The target was thioredoxin from Pectinidae: MKDVYNMEQFETILREAGNKLVVVDFKATWCGPCKAIGPVYKNMAENEEYKNVVFCTVDVDEAPEVAEEYEVEMMPAFMFFKNGKKIKEILGANKDKIKSFIEETM

The starting nanobody, numbered sequentially along its chain, was: QVQLQESGGGSVQPGGSLTLSCAASGYTISDHPVGWFRQAPGKENEGVAAIYSELGIKTYADSVKGRFTISRDNAKDTVYLRMNSLKPEDTAIYYCASQVSGDWYSGSDRYWGQGTQVTVSS

Here is the predicted structure of the unmutated complex.
């Protein structure tokens, strides 16, 4: 799982991912639902079934430039990228939607 | 010295609306996470909504998402919670809280208001 601290790092991740699905969890330490879904997200990132999916996290206070670029207004926000382009956004701590979309698109 | 004062609580029928206010003194609300917690009788304290960062990024408990809206007025050092489509399950004492340092959900390093009662009953 990759921690993102700035736009240059994130752009490199997107480029190096090729055609793999990239998932980004936008979070903050003051976001309760972010904290609750965190272990579930980490377990997905460690699951061998998803070994070809790139999992990232962005703390909006540590990487405000990234949060601003992608217009994060509410958290948790999960954004999905393929071939360098955002293809989906899931707002809220809905693990079933997140898991279903990953399996559908990986 | 920091003081947080809630207002706007009251009794309302199911489906009704209320807006809570939290006025801060001795404190600049834009510098830290500020939000609302609630405690129903016999239940643990529950985070309801919070707002922070220069971008005004918000978070909500799943039980209130889509019904409640948090906002802030930095010029007045005031945070608001607009509560729509109220349910009996929303009955609680609502507390405004602001983080001074450390983790939002741990420790006793937050300022707390005195609380305002919200009652939703037919």
């Amino acid at each position: 799982m990759k921690d993102v601290y700035n736009m240059e790092q994130f752009e490199t991740i997107l480029r190096e991912a090729g055609n793999k699905l990239v998932v980004v969890d936008f979070k903050a330490t003051w976001c309760g639902p972010c904290k609750a879904i965190g272990p579930v997200y980490k377990n997905m990132a460690e699951n061998e079934e998803y070994k070809n999916v790139v999992f990232c996290t962005v703390d909006v206070d540590e990487a405000p430039e990234v949060a601003e670029e992608y217009e994060v207004e509410m958290m948790p926000a999960f954004m999905f990228f393929k071939n360098g382009k955002k293809i989906k956004e899931i707002l809220g701590a809905n693990k079933d939607k997140i898991k279903s979309f990953i399996e559908e698109t990986m | 010295q920091v003081q947080l004062q809630e207002s706007g609580g009251g009794s309302v029928q199911p489906g009704g609306s209320l807006t809570l206010s939290c006025a801060a003194s001795g404190y600049t609300i834009s510098d830290h996470p500020v939000g609302w917690f609630r405690q129903a009788p016999g239940k643990e304290n529950e985070g309801v909504a919070a707002i922070y960062s220069e971008l005004g990024i918000k978070t909500y408990a799943d039980s209130v998402k889509g019904r409640f809206t948090i906002s802030r007025d930095n010029a007045k050092d005031t945070v608001y919670l607009r509560m729509n489509s109220l349910k009996p399950e929303d009955t609680a004492i609502y507390y405004c809280a602001s983080q001074v340092s450390g983790d939002w959900y741990s420790g006793s390093d937050r300022y707390w208001g005195q609380g305002t009662q919200v009652t939703v009953s037919s």

All structures and effects of sequence changes were computed predictions, not measurements.

The first candidate changed the binder's Pro33 to Gln in CDR1, Ser53 to Glu in CDR2 and Tyr105 to Phe in CDR3. Pro33 had rested on target Trp30, Ser53 had grazed Asp61, and Tyr105 had contacted Cys31 and Gly32, hydrogen bonding to the latter's backbone. Predicted affinity fell sharply, and no reliable complex emerged. Placing an acid near target Asp61 may have contributed.

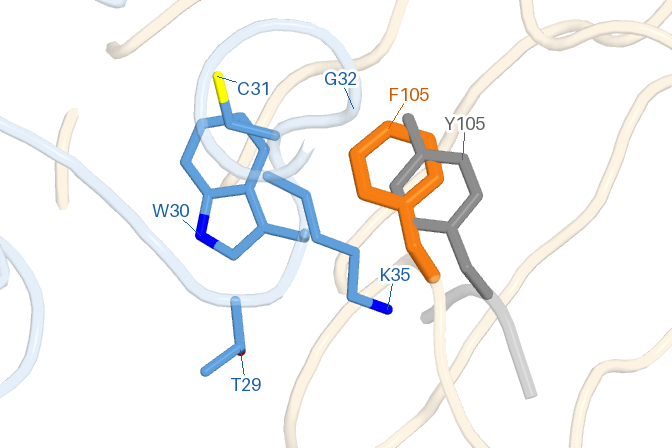
Tyr105 to Phe, overlaid on the parent pose near target Cys31 and Gly32, with the old side chain gray, the new one orange and target residues blue. In every panel, a dashed line is a polar contact in that particular model; some don't hold up in repeat predictions, and the text doesn't count them.

Next came Thr59 to Met in CDR2, with Asp103 to Asn and Trp104 to Gln in CDR3. Thr59 had touched target Trp30 and Cys31 and hydrogen bonded to the Met75 backbone, Asp103 had formed a salt bridge with Lys35, and Trp104 had leaned on Trp30. This candidate ranked far worse, without a dependable pose. A hydroxyl, a charge and an aromatic ring had disappeared together, so no single loss could be blamed.

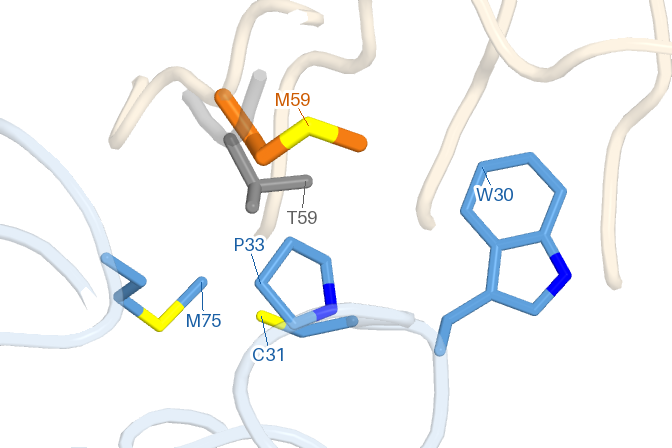
Thr59 to Met, with target Trp30, Cys31 and Met75.

Another candidate combined Tyr52 to Trp and Lys58 to Met in CDR2 with Trp104 to Met. Tyr52 had contacted target Trp30 and Asp61, Lys58 had made backbone hydrogen bonds with Glu73 and Met75, and Trp104 had touched Trp30. The set was predicted to weaken binding greatly. Its placement was uncertain, though crowding by the larger ring at position 52 was one possible cause.

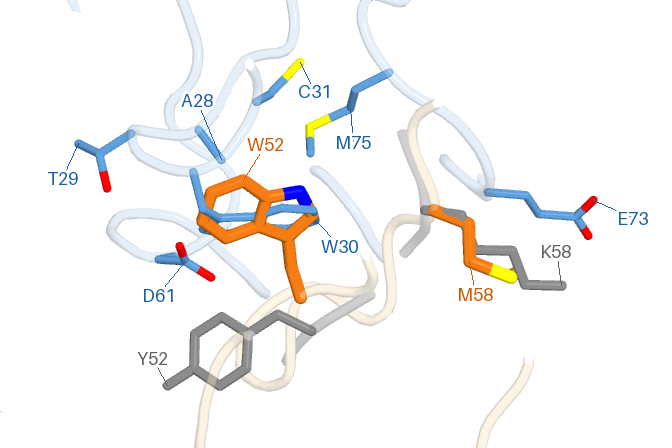
Tyr52 to Trp and Lys58 to Met, overlaid on the parent pose near target Trp30, Asp61, Glu73 and Met75.

Pro33 to Leu, Lys58 to Arg and Tyr105 to Arg followed. The original residues had met, respectively, target Trp30, the backbone of Glu73 and Met75, and Cys31 and Gly32. These replacements were expected to hurt badly, and the binder found no convincing position. Arginine at 105 may have been a poor match for a region near the target's positively charged Lys35.

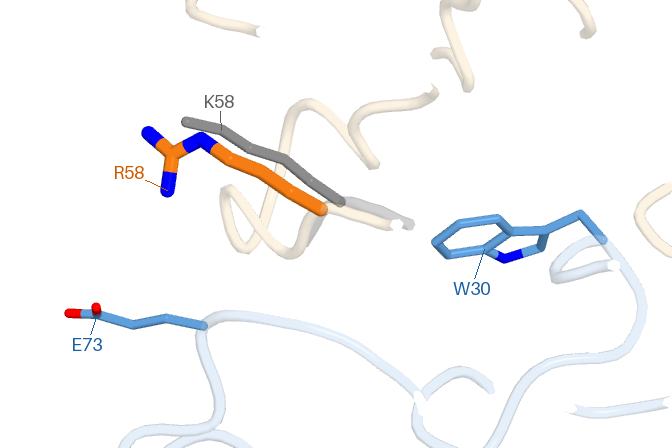
Lys58 to Arg, with target Trp30 and Glu73.

Tyr52 to Asn was then tried alone, replacing the ring that lay against target Trp30 and Asp61. Predicted affinity increased, and this candidate became the parent sequence, the best design so far and the basis for further replacements. Asn52 kept the Trp30 contact and added a hydrogen bond to Asp61. A compact amide that can donate to a carboxylate probably suited this partly polar spot better than a bulky ring.

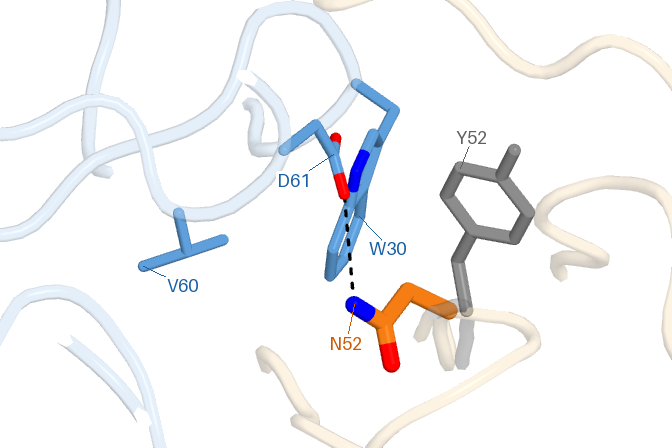
Tyr52 to Asn, with target Trp30, Val60 and Asp61.

Lys58 to Tyr altered the CDR2 residue whose backbone paired with target Glu73 and Met75. It ranked worse than the parent sequence. Tyr58 preserved the pairing and lay against Glu73 and Met74, and binder Lys65 gained contact with Met74. However, binder Leu55 lost touch with Glu68, and Ile57 with Met74, so the ring's gains may have been outweighed by disturbance of its neighbors.

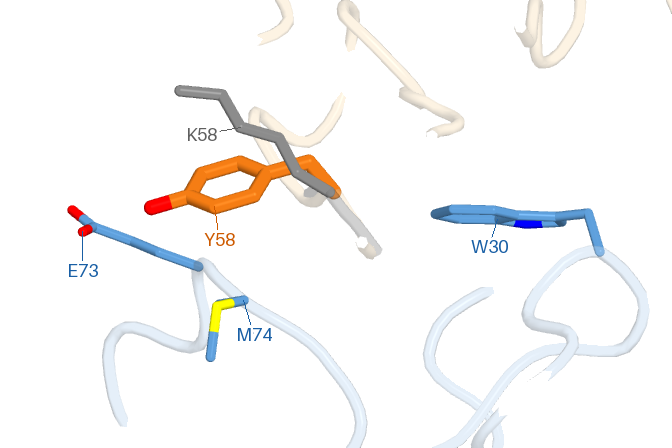
Lys58 to Tyr, with target Glu73 and Met74.

Also in CDR2, Leu55 to Arg replaced a side chain resting on target Glu68. The replacement was predicted to be deleterious. Arg55 still touched Glu68 and hydrogen bonded to the Val72 backbone, while binder Ile57 reached Glu73 and Gln99 hydrogen bonded to Thr29. These additions did not explain the decline, although the arginine had formed no salt bridge to repay the cost of shedding water.

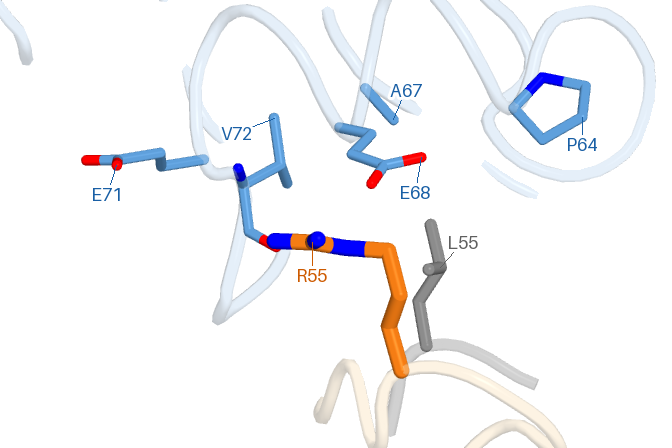
Leu55 to Arg, with target Glu68 and Val72.

Leu55 to Arg returned alongside Pro33 to Ile and, in CDR3, Asp109 to Pro. Leu55 had touched target Glu68 and Pro33 had touched Trp30, whereas Asp109 had no lasting contact. Together they were predicted to strengthen binding, and all three entered the parent sequence. Ile33 stayed on Trp30, Arg55 moved to Pro64 in a target helix, Pro109 remained off the interface, and binder Ile57 lost contact with Met74. Since Arg55 alone had ranked worse, its companions probably mattered, perhaps through better hydrophobic packing or a stiffer CDR3.

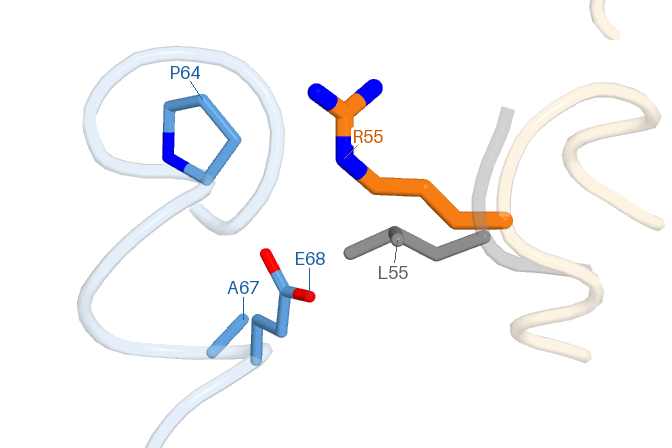
Leu55 to Arg, with target Pro64, Ala67 and Glu68.

The next candidate joined Lys58 to Tyr with the CDR3 replacements Val100 to Lys and Tyr105 to Trp. Lys58 had paired with the target backbone at Glu73 and Met75, Val100 had made no persistent contact, and Tyr105 by then lay against Thr29, Trp30 and Lys35. It ranked better and became the parent sequence. Tyr58 added packing on Glu73 and Met74, Trp105 covered target Gly32 and Pro33, and Lys100 stayed clear. Binder Arg55 gained a salt bridge with Asp61, and Lys65 touched Met74. The broad indole plausibly suited the exposed glycine and proline of that helix, though its contribution was not isolated.

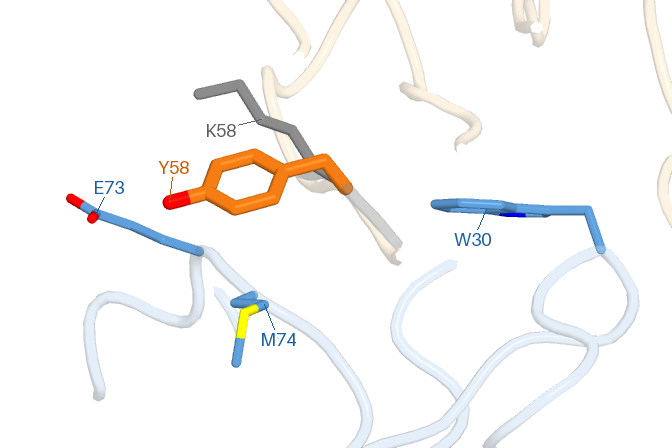
Lys58 to Tyr, with target Trp30, Glu73 and Met74.

Asn52 to Met, Tyr58 to Thr and Trp105 to Tyr were tested together. Asn52 had touched target Trp30 and hydrogen bonded to Asp61, Tyr58 had lain on Glu73 and Met74, and Trp105 on Gly32 and Pro33. A large drop in predicted affinity followed. Met52 contacted Trp30 and Val60, Thr58 traded side-chain packing for another hydrogen bond to the Glu73 backbone, and Tyr105 merely brushed Thr29. Binder Arg55 switched from Asp61 to Glu68, and Asp103 released Lys35, suggesting that both loops had become less well anchored.

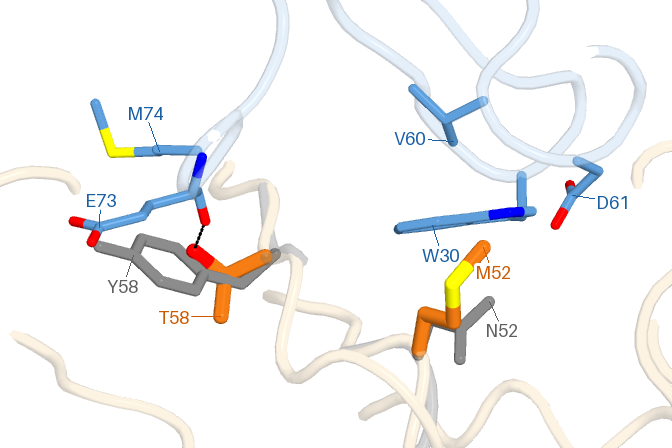
Tyr58 to Thr and Asn52 to Met, with target Trp30, Val60, Asp61, Glu73 and Met74.

Arg55 to Glu came with Asp103 to Tyr and Ser106 to Thr. Arg55 had paired with target Asp61 and touched Pro64, Asp103 had paired with Lys35, and Ser106 in CDR3 had skimmed that lysine. The combination was predicted to be strongly deleterious and gave no trustworthy pose. It removed the binder's charged partners for Asp61 and Lys35 and probably set acid against acid at position 55.

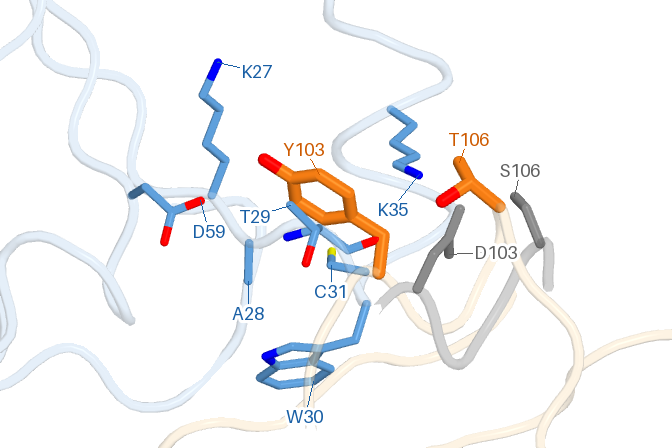
Asp103 to Tyr and Ser106 to Thr, overlaid on the parent pose near target Thr29, Trp30 and Lys35.

Ala50 to Leu in CDR2 was combined with Asn52 to Arg and Ser106 to His. Ala50 and Asn52 had both touched target Trp30, Asn52 had also bonded to Asp61, and Ser106 had lightly contacted Lys35. The candidate ranked much worse, with no well-defined complex. Every replacement added bulk, which may have left too little room for the target's tryptophan.

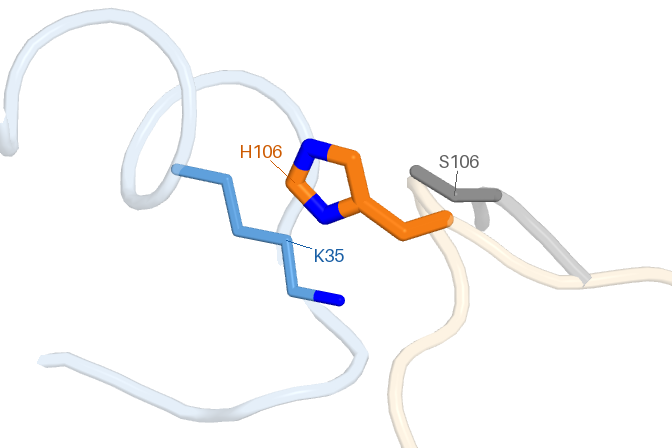
Ser106 to His, overlaid on the parent pose near target Lys35.

Within CDR3, Asp103 to Gly, Trp104 to Phe and Trp105 to Asn changed the residues that had bridged to target Lys35, grazed Trp30, and covered Gly32 and Pro33, respectively. Binding was predicted to weaken substantially. None of the new residues held a stable contact, the pose shifted, and binder Arg55 lost its salt bridge with Asp61. This stretch of CDR3 therefore seemed to help orient the whole nanobody.

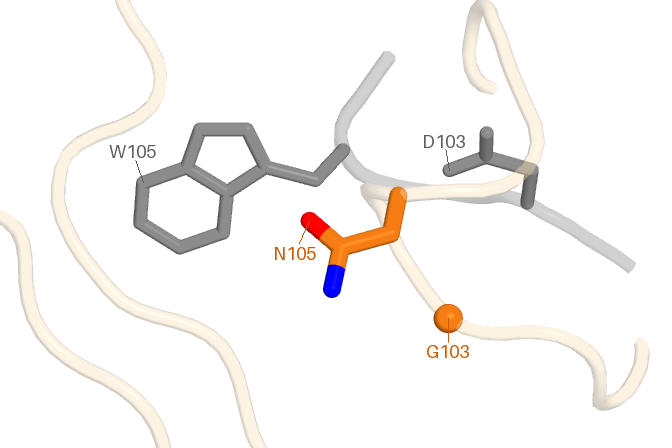
Trp105 to Asn and Asp103 to Gly, with the parent binder overlaid on the new pose and no target residue close enough to draw.

A further candidate carried Asn52 to His, Tyr58 to Val and Ser106 to Asp. Asn52 had engaged target Trp30 and Asp61, Tyr58 had covered Glu73 and Met74, and Ser106 had just reached Lys35. The net effect was predicted to be neutral, so the parent sequence was retained. His52 kept only Trp30, Val58 kept the backbone pairing and Met74, and Asp106 formed a salt bridge with Lys35. Binder Ile57 gained Trp30, Gly102 hydrogen bonded to Thr29, and Arg55 left Pro64. Gains and losses may have cancelled.

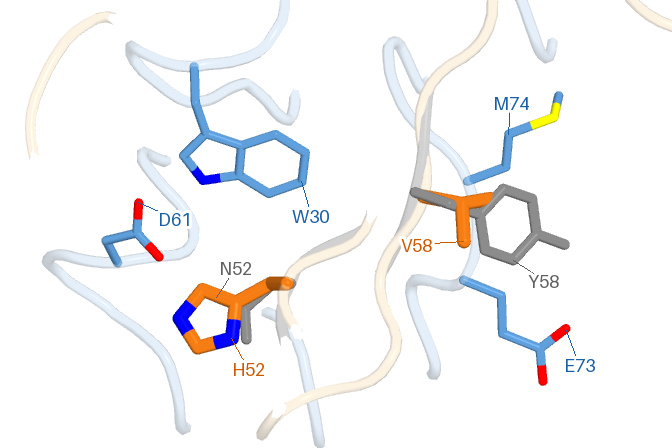
Tyr58 to Val and Asn52 to His, with target Trp30, Asp61, Glu73 and Met74.

Ser106 to Val, on its own, replaced the serine at the edge of target Lys35. Predicted affinity decreased steeply, and no credible pose remained. So faint an original contact could not explain this. A branched, nonpolar side chain may have distorted CDR3 or fitted poorly beside the lysine, where aspartate had been accommodated.

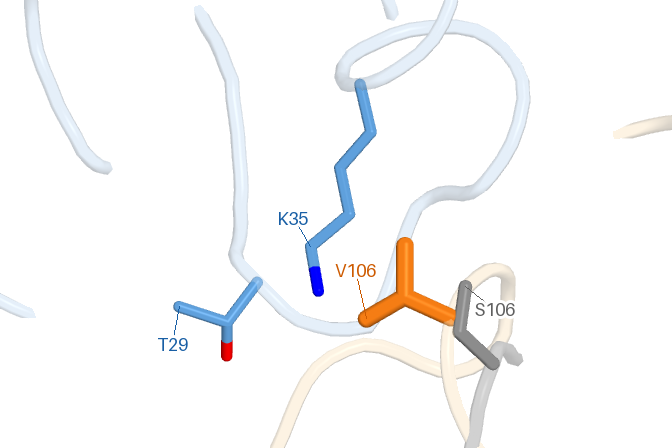
Ser106 to Val, overlaid on the parent pose near target Thr29 and Lys35.

Tyr58 to Arg, Asp103 to Glu and Trp105 to Tyr altered the residues facing target Glu73 and Met74, Lys35, and Gly32 and Pro33. The result ranked far below the parent sequence. Arg58 retained only the backbone pairing, Glu103 had no regular partner, and Tyr105 moved to Thr29. Binder Asn52 and Arg55 both let go of Asp61, Arg55 exchanged Pro64 for Glu68, and Ile57 gained Trp30. Keeping a negative charge at 103 had not preserved the salt bridge, perhaps because reach and loop shape also mattered.

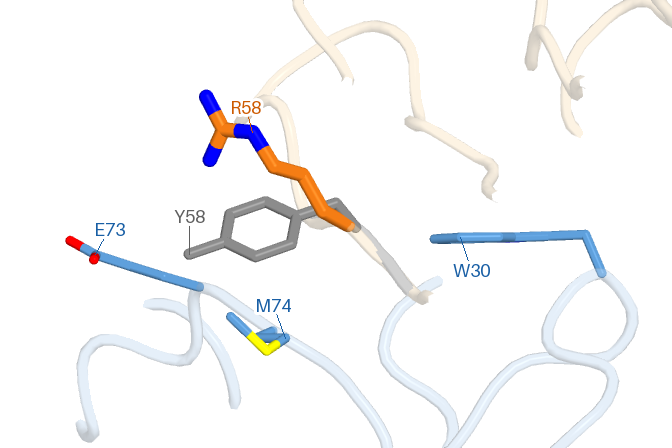
Tyr58 to Arg, with target Glu73 and Met74.

Glu54 to Pro in CDR2 accompanied Tyr58 to Lys and Trp105 to Phe. Glu54 had lacked a consistent contact, while Tyr58 had rested on target Glu73 and Met74, and Trp105 on Gly32 and Pro33. The trio was expected to hurt considerably. Pro54 and Phe105 made no lasting contacts, Lys58 kept just the backbone pairing, and binder Asp103 lost Lys35. As with tyrosine, a smaller ring at 105 coincided with loss of that salt bridge, suggesting that tryptophan helped seat the loop.

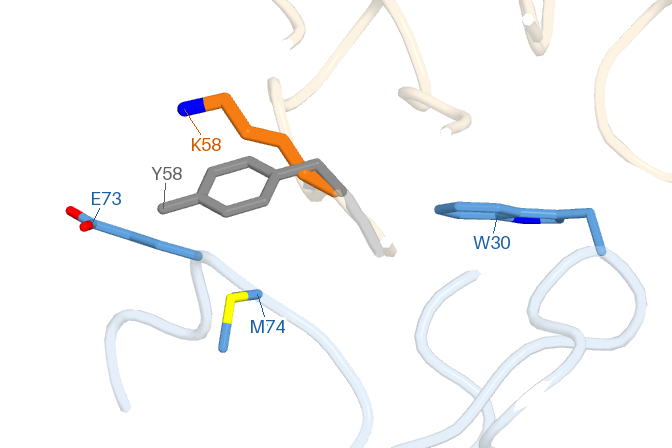
Tyr58 to Lys, with target Glu73 and Met74.

Gly102 to Ala added a methyl group to a CDR3 residue that only brushed target Thr29 and Trp30. It was predicted to weaken binding. Ala102 made hydrogen bonds through its backbone to both residues, so the contacts did not account for the result. The loop may have benefited from glycine's conformational freedom.

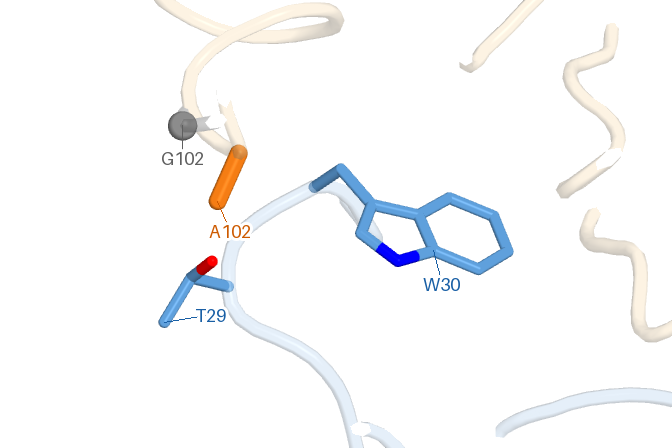
Gly102 to Ala, with target Thr29 and Trp30.

The best design ranked far better than the start and had a confidently predicted interface. It carried Pro33 to Ile, Tyr52 to Asn, Leu55 to Arg, Lys58 to Tyr, Val100 to Lys, Tyr105 to Trp and Asp109 to Pro.

Its sequence was: QVQLQESGGGSVQPGGSLTLSCAASGYTISDHIVGWFRQAPGKENEGVAAINSERGIYTYADSVKGRFTISRDNAKDTVYLRMNSLKPEDTAIYYCASQKSGDWWSGSPRYWGQGTQVTVSS

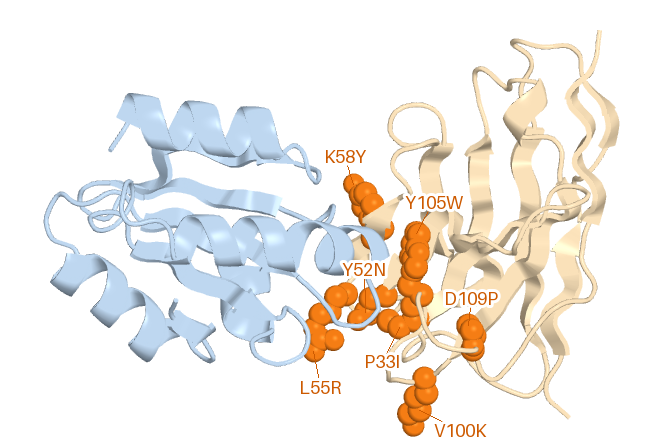
The final complex, with the target pale blue, the binder pale orange and side chains differing from the start as orange spheres.

The predictions favored surrounding target Trp30 with modestly sized side chains: binder Ile33, Ala50, Asn52 and Thr59. Target Asp61 was well served by a compact hydrogen-bond donor at binder position 52 and, in the right context, arginine at 55. Binder Ile57 supplied hydrophobic contact with target Val60, Val72 and Met75. The backbone at binder position 58 paired with Glu73 and Met75, while Tyr58 and framework residues Tyr60 and Lys65 covered Met74. In CDR3, the preferred combination was aspartate at 103 for target Lys35 and tryptophan at 105 for Gly32 and Pro33, with glycine at 102 and serine, or possibly aspartate, at 106.

The predictions disfavored valine at 106 and alanine at 102, along with combinations that put long or bulky residues at 50 and 52, reversed the charge at 55, replaced Asp103 or shrank Trp105. Arg55 and Tyr58 were favored only in company with other replacements, and added contacts alone did not ensure higher predicted affinity.